# Fitting a helical binder to a macro domain

The target is a macro domain-containing protein from the Terrabacteria group. Like most protein surfaces, it mixes oily groups that favor burial with polar groups that need partners once water is displaced. An 87-residue minibinder has to accommodate both.

Target sequence: MITWCNGDLLDANVSTLVNAVNTVGVMGKGIAAAFRAEFPDMFSDYSEACKRGDLKLGAMHVWEPPVTSTARRVVSFPTKAHWRSPSQIEYIESGMVDLVKVIVDLRINSIALPALGCGNGGLLWQDVRPVIESGLSRLTEVDCRVYVPESKNFG

Starting binder: NKEKEEKEEKLEKEIRMLLILVKYLEKLPGELEGLSAKEAAKVVLKTMKEEGVDISKMIYYLGEKNEEELLKFIEEFVEEFRAQYGQ

Here is the predicted structure of the unmutated complex.
Amino acid sequence: MITWCNGDLLDANVSTLVNAVNTVGVMGKGIAAAFRAEFPDMFSDYSEACKRGDLKLGAMHVWEPPVTSTARRVVSFPTKAHWRSPSQIEYIESGMVDLVKVIVDLRINSIALPALGCGNGGLLWQDVRPVIESGLSRLTEVDCRVYVPESKNFG
Amino acid sequence: NKEKEEKEEKLEKEIRMLLILVKYLEKLPGELEGLSAKEAAKVVLKTMKEEGVDISKMIYYLGEKNEEELLKFIEEFVEEFRAQYGQ
Repeated sequence: MITWCNGDLLDANVSTLVNAVNTVGVMGKGIAAAFRAEFPDMFSDYSEACKRGDLKLGAMHVWEPPVTSTARRVVSFPTKAHWRSPSQIEYIESGMVDLVKVIVDLRINSIALPALGCGNGGLLWQDVRPVIESGLSRLTEVDCRVYVPESKNFG
Repeated sequence: NKEKEEKEEKLEKEIRMLLILVKYLEKLPGELEGLSAKEAAKVVLKTMKEEGVDISKMIYYLGEKNEEELLKFIEEFVEEFRAQYGQ
């Protein structure tokens, strides 16, 4: 079931958060900086994976919190090659296929997604929204919260 | 199909060029200490040339027009790298 949300994705009461990332490991400002501050161990894991060349467009990178932690799982969704390159809708399309596979394989019951590839990625929400909606449409038993961009990200 | 494979190969090469930049920024911290991002970018470019990195390939795969544009790209990359890993 898809819920279209406003506000801060990091405040979502879900088991799994999606972080929009690049494949090089330079996360930049904004939401990426907030993820780095909230999840320093996740950031270290992601950064080392990038250096190994393990981050690829179209494939998820999953960070599991320690067994003793109440921290949420973070799935890094590569939306662009680096912080200054544009996103492309094809990256969102192929990434959504893999994200759905990860949700099913890991039996994720609740997940929060950002507006993938929008903002600094340069994609328009009107083009990305149908891709996200179509990708998640068969996950009827999963609490999927999609955080829509604020009005200035549209223009 | 050929078009899909060619797009994937070009993207992989772009990512590889960026990982080369990461390598030099991590390798040269002493030489870059105290330099502006602009001066650090010049040192990185010079060092890559001296070590035989194919600058023409880097320009091509990063989608830059020439060496001057590559230098500006590296300057911005240095700024982002420093912001992320601490200054």

All structures and binding outcomes here are computed, not measured. Each variant is built on the best design so far, called the reference. The starting binder has no reliable modelled position on the target, so its contacts are unknown.

## Variant 1

Would L19Y in the binder's first helix, with F77E and Q84H in its fourth, be a gain or a loss?

A predicted loss. The binder's position stays uncertain, so no contact explains it.

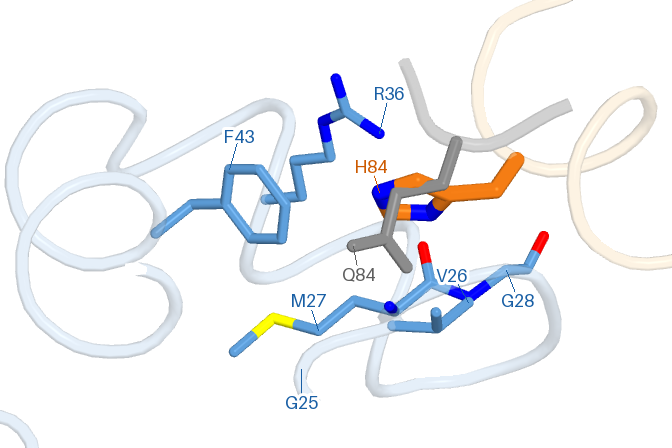
Q84H with target Val26, Met27, Arg36 and Phe43; close-ups show the old side chain gray, the new one orange and target residues blue. Here and below, any dashes link polar atoms that lie close in one sampled model; some don't hold up in repeat predictions, and the text doesn't count them.

## Variant 2

V22F and F77W enlarge two hydrophobic side chains, on the first and fourth helices. Do they strengthen, weaken or preserve binding?

They weaken it, by this estimate. With no dependable placement, the cause is unclear.

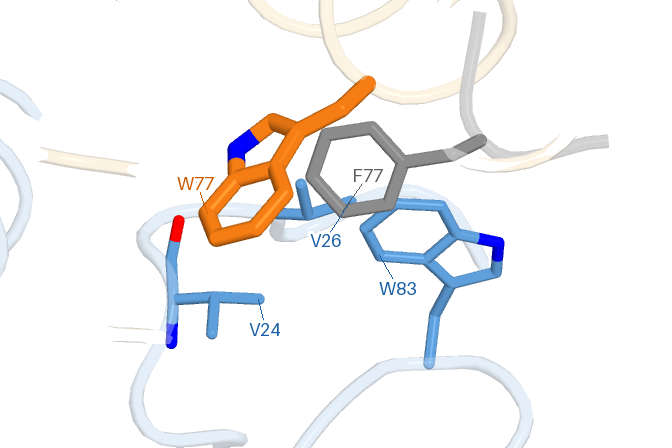
F77W with target Val24, Val26 and Trp83.

## Variant 3

E26P alters the first helix, F77T and A83V the fourth. Gain, loss or wash?

Loss, as modelled, again without a settled position. Proline and beta-branched residues tend to destabilize helices, which may contribute.

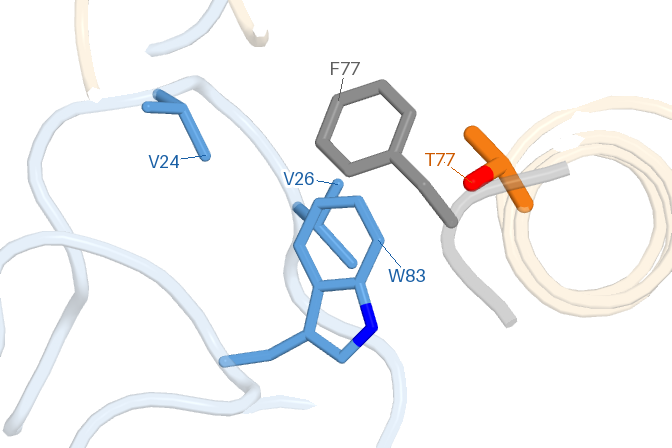
F77T with target Val24, Val26 and Trp83.

## Variant 4

What do E12Y and L18F on the first helix, plus F81W on the fourth, do to binding?

Nothing notable: predicted binding holds about steady. The added aromatic bulk yields no defined interface.

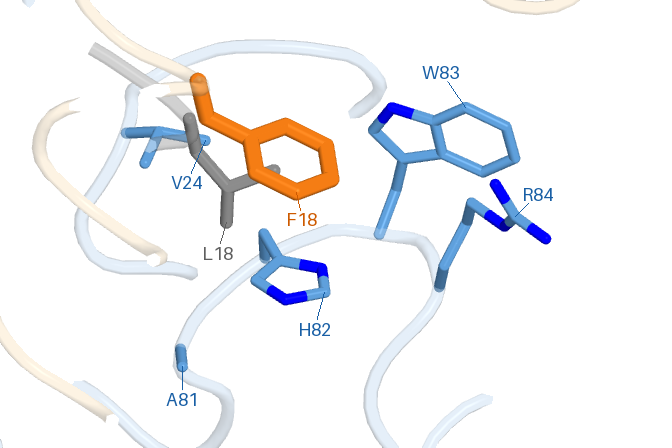
L18F with target Val24, His82 and Trp83.

## Variant 5

Do L19F and Q84H, which put rings on the first and fourth helices, improve the fit?

No, predicted binding worsens, and the placement remains unresolved. Both variants with binder His84 lose, but both also alter binder Leu19, so the blame cannot be assigned.

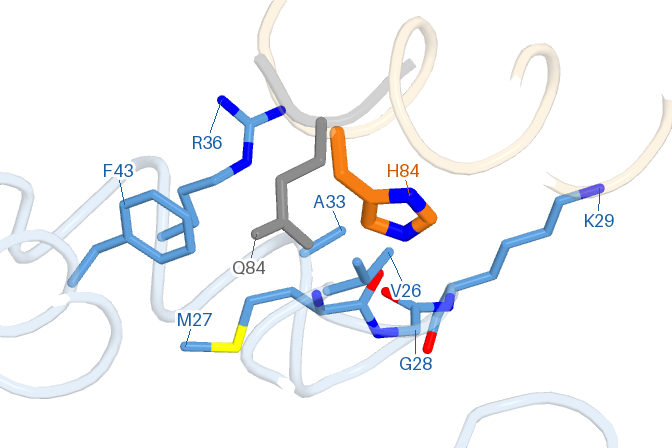
Q84H with target Val26, Met27, Arg36 and Phe43.

## Variant 6

E76L and Q84R make the fourth helix more positive. Should this variant bind worse than the reference?

Yes, it is expected to. No trustworthy contacts emerge to say why.

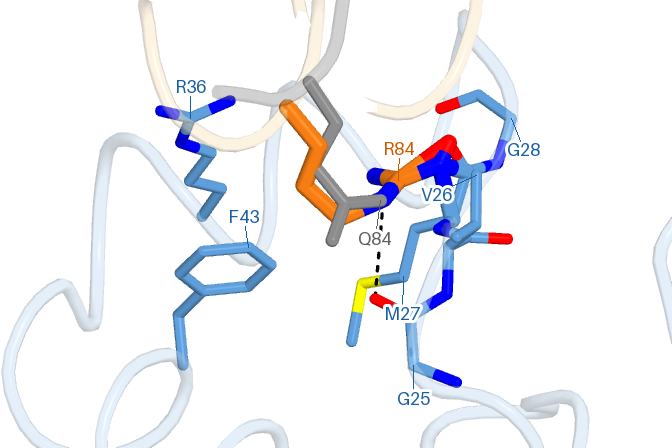
Q84R with target Val26, Met27, Arg36 and Phe43.

## Variant 7

L18A shortens a first-helix side chain, and Q84M makes a fourth-helix one nonpolar. Neither old residue has known contacts. Would the pair be a gain or a loss?

A predicted gain, and this becomes the reference. The binder now has a defined position, with its Ala18 against target His82. Binder Met84 lies against target Val26, Met27, Gly28, Arg36 and Phe43, and its backbone hydrogen-bonds to Arg36.

Flexible methionine plausibly molds to this largely nonpolar patch, while alanine may let the first helix approach closely. Either change could be responsible.

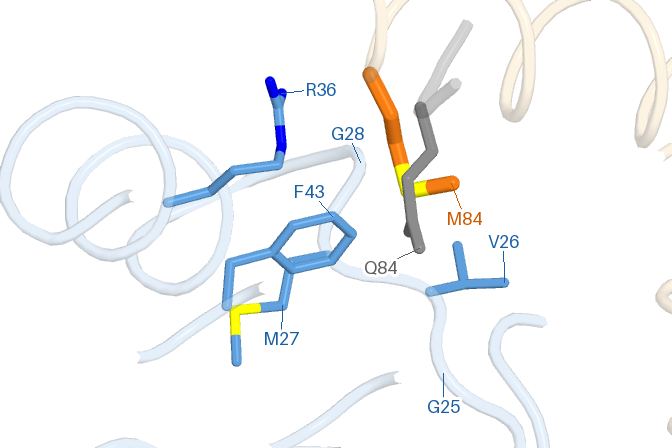
Q84M with target Val26, Met27, Arg36 and Phe43.

## Variant 8

Binder Leu21, on the first helix, has no consistent contact. On the fourth, Glu76 forms a salt bridge with target Arg84, and Phe77 rests on target Val26 and Trp83. Do L21I, E76D and F77Y strengthen, weaken or preserve binding?

They strengthen it greatly, by this estimate, and all three carry forward. Binder Ile21 reaches target Trp83, Asp76 keeps the salt bridge and adds packing against target Arg84, and Tyr77 retains its predecessor's partners. Target Trp83 also gains contact with binder Val22 and a hydrogen bond with the backbone of binder Phe73.

Fuller enclosure of this tryptophan is a likely reason, though no single change can claim it.

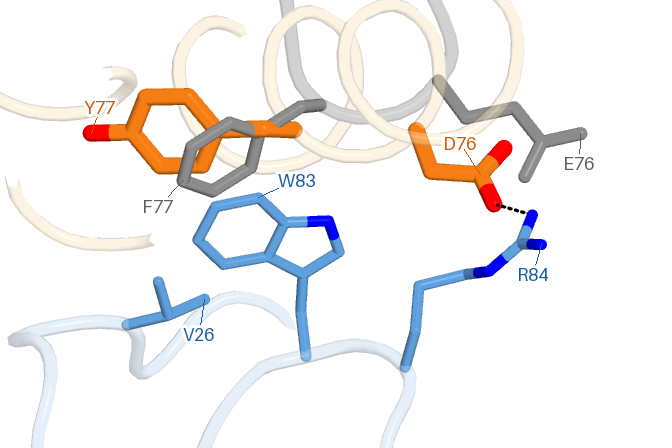
F77Y and E76D with target Val26, Trp83 and Arg84.

## Variant 9

Binder Leu11, on the first helix, contacts target Leu57 and Tyr91, while Lys72, on the fourth, only grazes target Arg84. Are L11E and K72G a gain, a loss or a wash?

A modelled gain, and both join the reference. Binder Glu11 gives up Leu57 but lies against Tyr91 and hydrogen-bonds to it. The backbone of binder Gly72 hydrogen-bonds to target Arg84. Binder Lys7 gains a hydrogen bond to target Gln88, while Asp76 loses its packing on Arg84 but keeps the salt bridge.

Glutamate suits a tyrosine hydroxyl, and removing lysine may ease repulsion near the arginine. Their separate contributions are unknown.

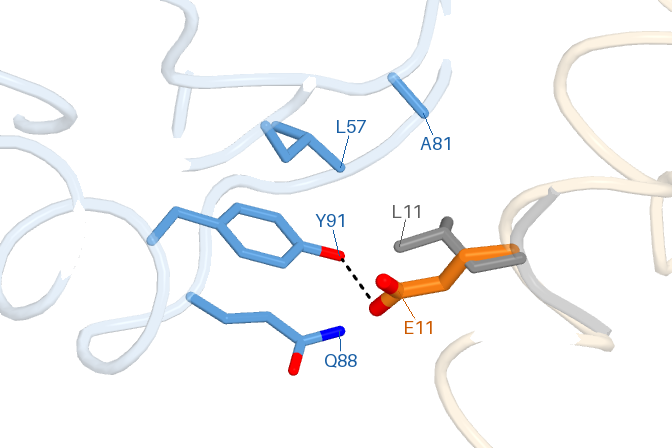
L11E with target Leu57, Gln88 and Tyr91.

## Variant 10

On the fourth helix, binder Phe73 spans target His82, Trp83 and Arg84. Binder Glu80 touches target Val26 and forms a salt bridge with Lys29. What do F73M and E80R do to binding?

They weaken it sharply in the prediction. Binder Met73 keeps His82 and Arg84 but loses both packing and the backbone hydrogen bond with Trp83. Binder Arg80 abandons Val26 and Lys29 for Trp83. Binder Val22 leaves Trp83, and binder Glu64 and Asp76 lose their salt bridges to target Arg84.

Removing a ring and reversing a charge beside a lysine probably unsettle the interface, despite a few new contacts.

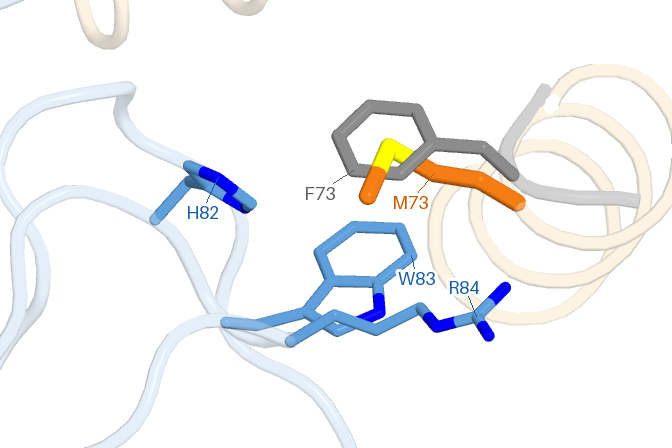
F73M with target His82, Trp83 and Arg84.

## Variant 11

On the first helix, binder Glu14 hydrogen-bonds to target His82, and Ala18 now nestles against His82 and Trp83. Do E14Y and A18N improve complementarity?

No, computed binding is far worse. Binder Tyr14 touches target Ala81 and His82, but hydrogen-bonds to Ser85 instead. Binder Asn18 shifts to target Val24. Binder Tyr77 picks up His82 and Glu80 picks up Trp83, but Ile21 and Val22 leave Trp83, and Glu64 loses its salt bridge.

The larger side chains may push the first helix out of register.

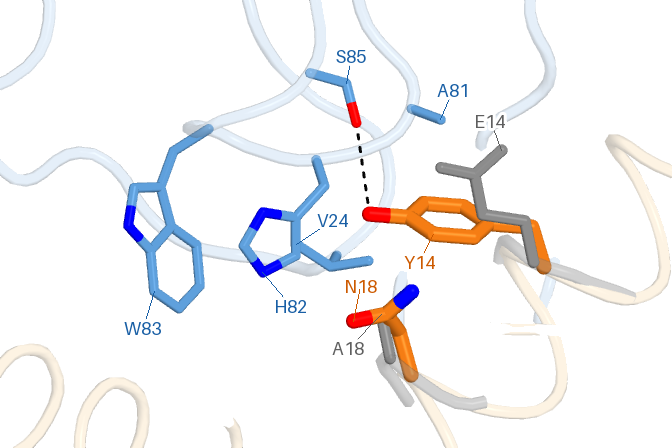
E14Y and A18N with target Val24, His82, Trp83 and Ser85.

## Variant 12

Binder Gly72 hydrogen-bonds to target Arg84, and binder Met84 covers target Val26, Met27, Arg36 and Phe43. Should G72K with M84Y bind worse than the reference?

Yes, much worse by prediction. Binder Lys72 loses the hydrogen bond and only brushes the arginine. Binder Tyr84 keeps methionine's partners and adds target Gly28, yet two salt bridges vanish: binder Glu64 to target Arg84, and binder Glu80 to target Lys29.

The restored positive charge may disturb the arginine, and the stiff ring may displace the fourth helix.

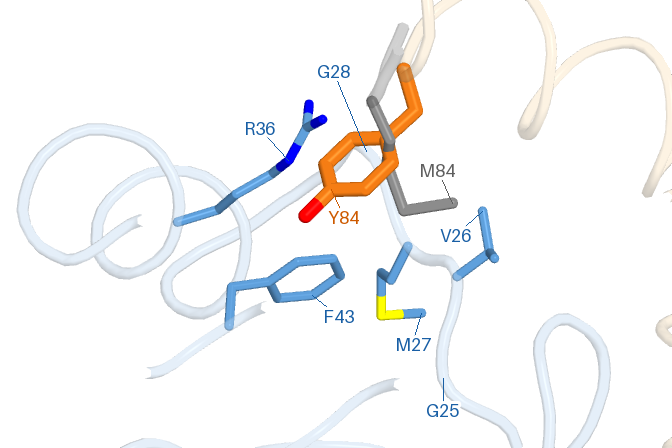
M84Y with target Val26, Met27, Arg36 and Phe43.

## Variant 13

Binder Lys7 hydrogen-bonds to target Gln88, and binder Glu14 to target His82. Would K7V and E14Y be a gain or a loss?

A large predicted loss, and the binder no longer has a reliable position. Valine cannot replace lysine's side-chain hydrogen bond. Both variants with binder Tyr14 fare badly, suggesting glutamate suits His82 better, although neither isolates that change.

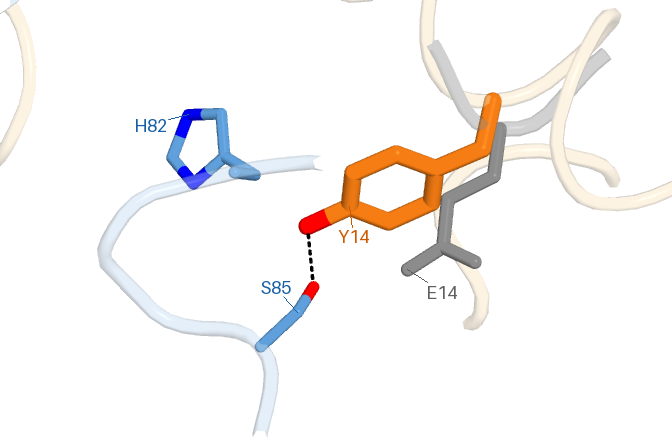
E14Y with target His82 and Ser85.

## Variant 14

Binder Phe73 lies across target His82, Trp83 and Arg84, while binder Ala83 just skims target Gly28 and Arg36. Do F73R and A83F strengthen, weaken or preserve binding?

They weaken it severely, by this estimate, and the placement becomes uncertain. The new arginine may repel target Arg84, or the new phenylalanine may lack room. As in variant 10, a large loss accompanies removal of the Phe73 ring.

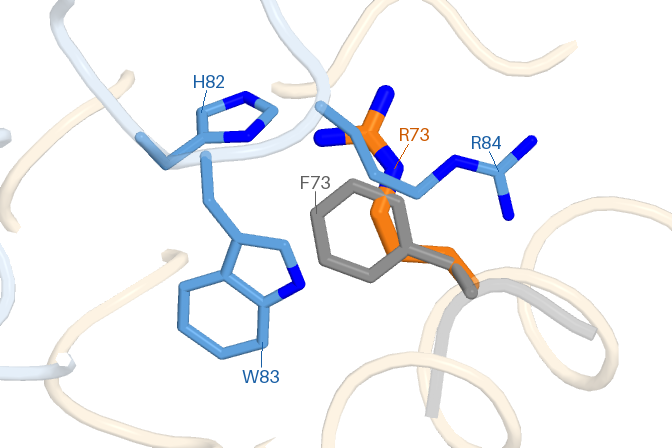
F73R with target His82, Trp83 and Arg84.

## Variant 15

Binder Asp76 pairs with target Arg84, and binder Met84 sits on the patch around target Met27 and Phe43. Are D76E and M84Y a gain, a loss or a wash?

A large modelled loss. Binder Glu76 keeps the salt bridge and packs against target Trp83 and Arg84, but binder Gly72 loses its hydrogen bond. Binder Tyr84 stays on target Arg36 and hydrogen-bonds to the Gly28 backbone, while leaving Val26, Met27 and Phe43.

Tyrosine here accompanies large losses twice, with different contacts and companion changes. Methionine probably fits better, but its effect is never isolated.

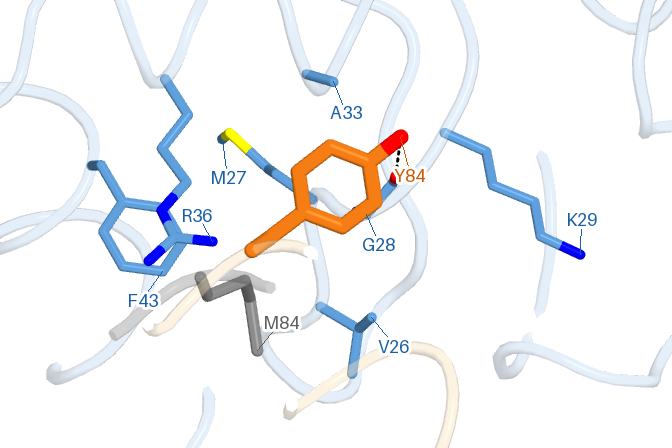
M84Y with target Val26, Met27, Gly28, Arg36 and Phe43.

## What this target wants

Variant 9 is the best design, with far better predicted binding than the start and a confidently modelled interface. It carries L11E, L18A, L21I, K72G, E76D, F77Y and Q84M.

Final binder: NKEKEEKEEKEEKEIRMALIIVKYLEKLPGELEGLSAKEAAKVVLKTMKEEGVDISKMIYYLGEKNEEELLGFIEDYVEEFRAMYGQ

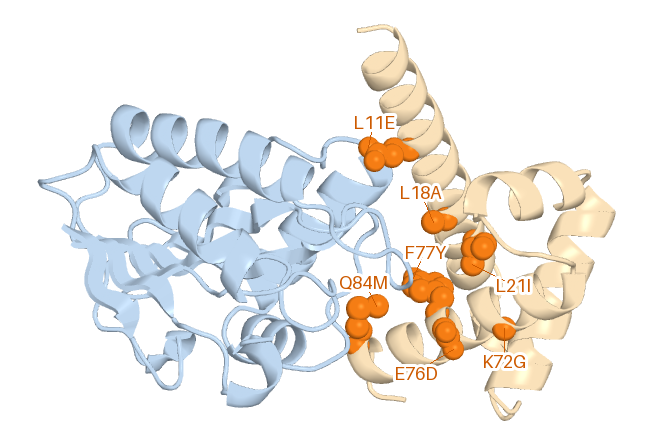
The final complex, with the target pale blue, the binder pale orange and side chains that differ from the start as orange spheres.

The predictions favor enclosing target Trp83 from two helices, using small Ala18, aliphatic Ile21 and Val22, and aromatic Phe73 and Tyr77. Flexible, nonpolar binder Met84 covers the Val26, Met27 and Phe43 patch, with binder Tyr85 also on Phe43.

Around that core, they favor acids facing the target's positive charges: binder Glu64 and Asp76 at Arg84, Glu80 at Lys29, and Glu26 at Lys51. Binder Gly72 offers target Arg84 a backbone hydrogen bond, while binder Lys7, Glu11 and Glu14 hydrogen-bond to target Gln88, Tyr91 and His82, respectively.

They disfavor positive charges at binder positions 72, 73 and 80, loss of the ring at 73, asparagine at 18, and tyrosine at 14 or 84. Every variant combines changes, so these single-position preferences remain inferences.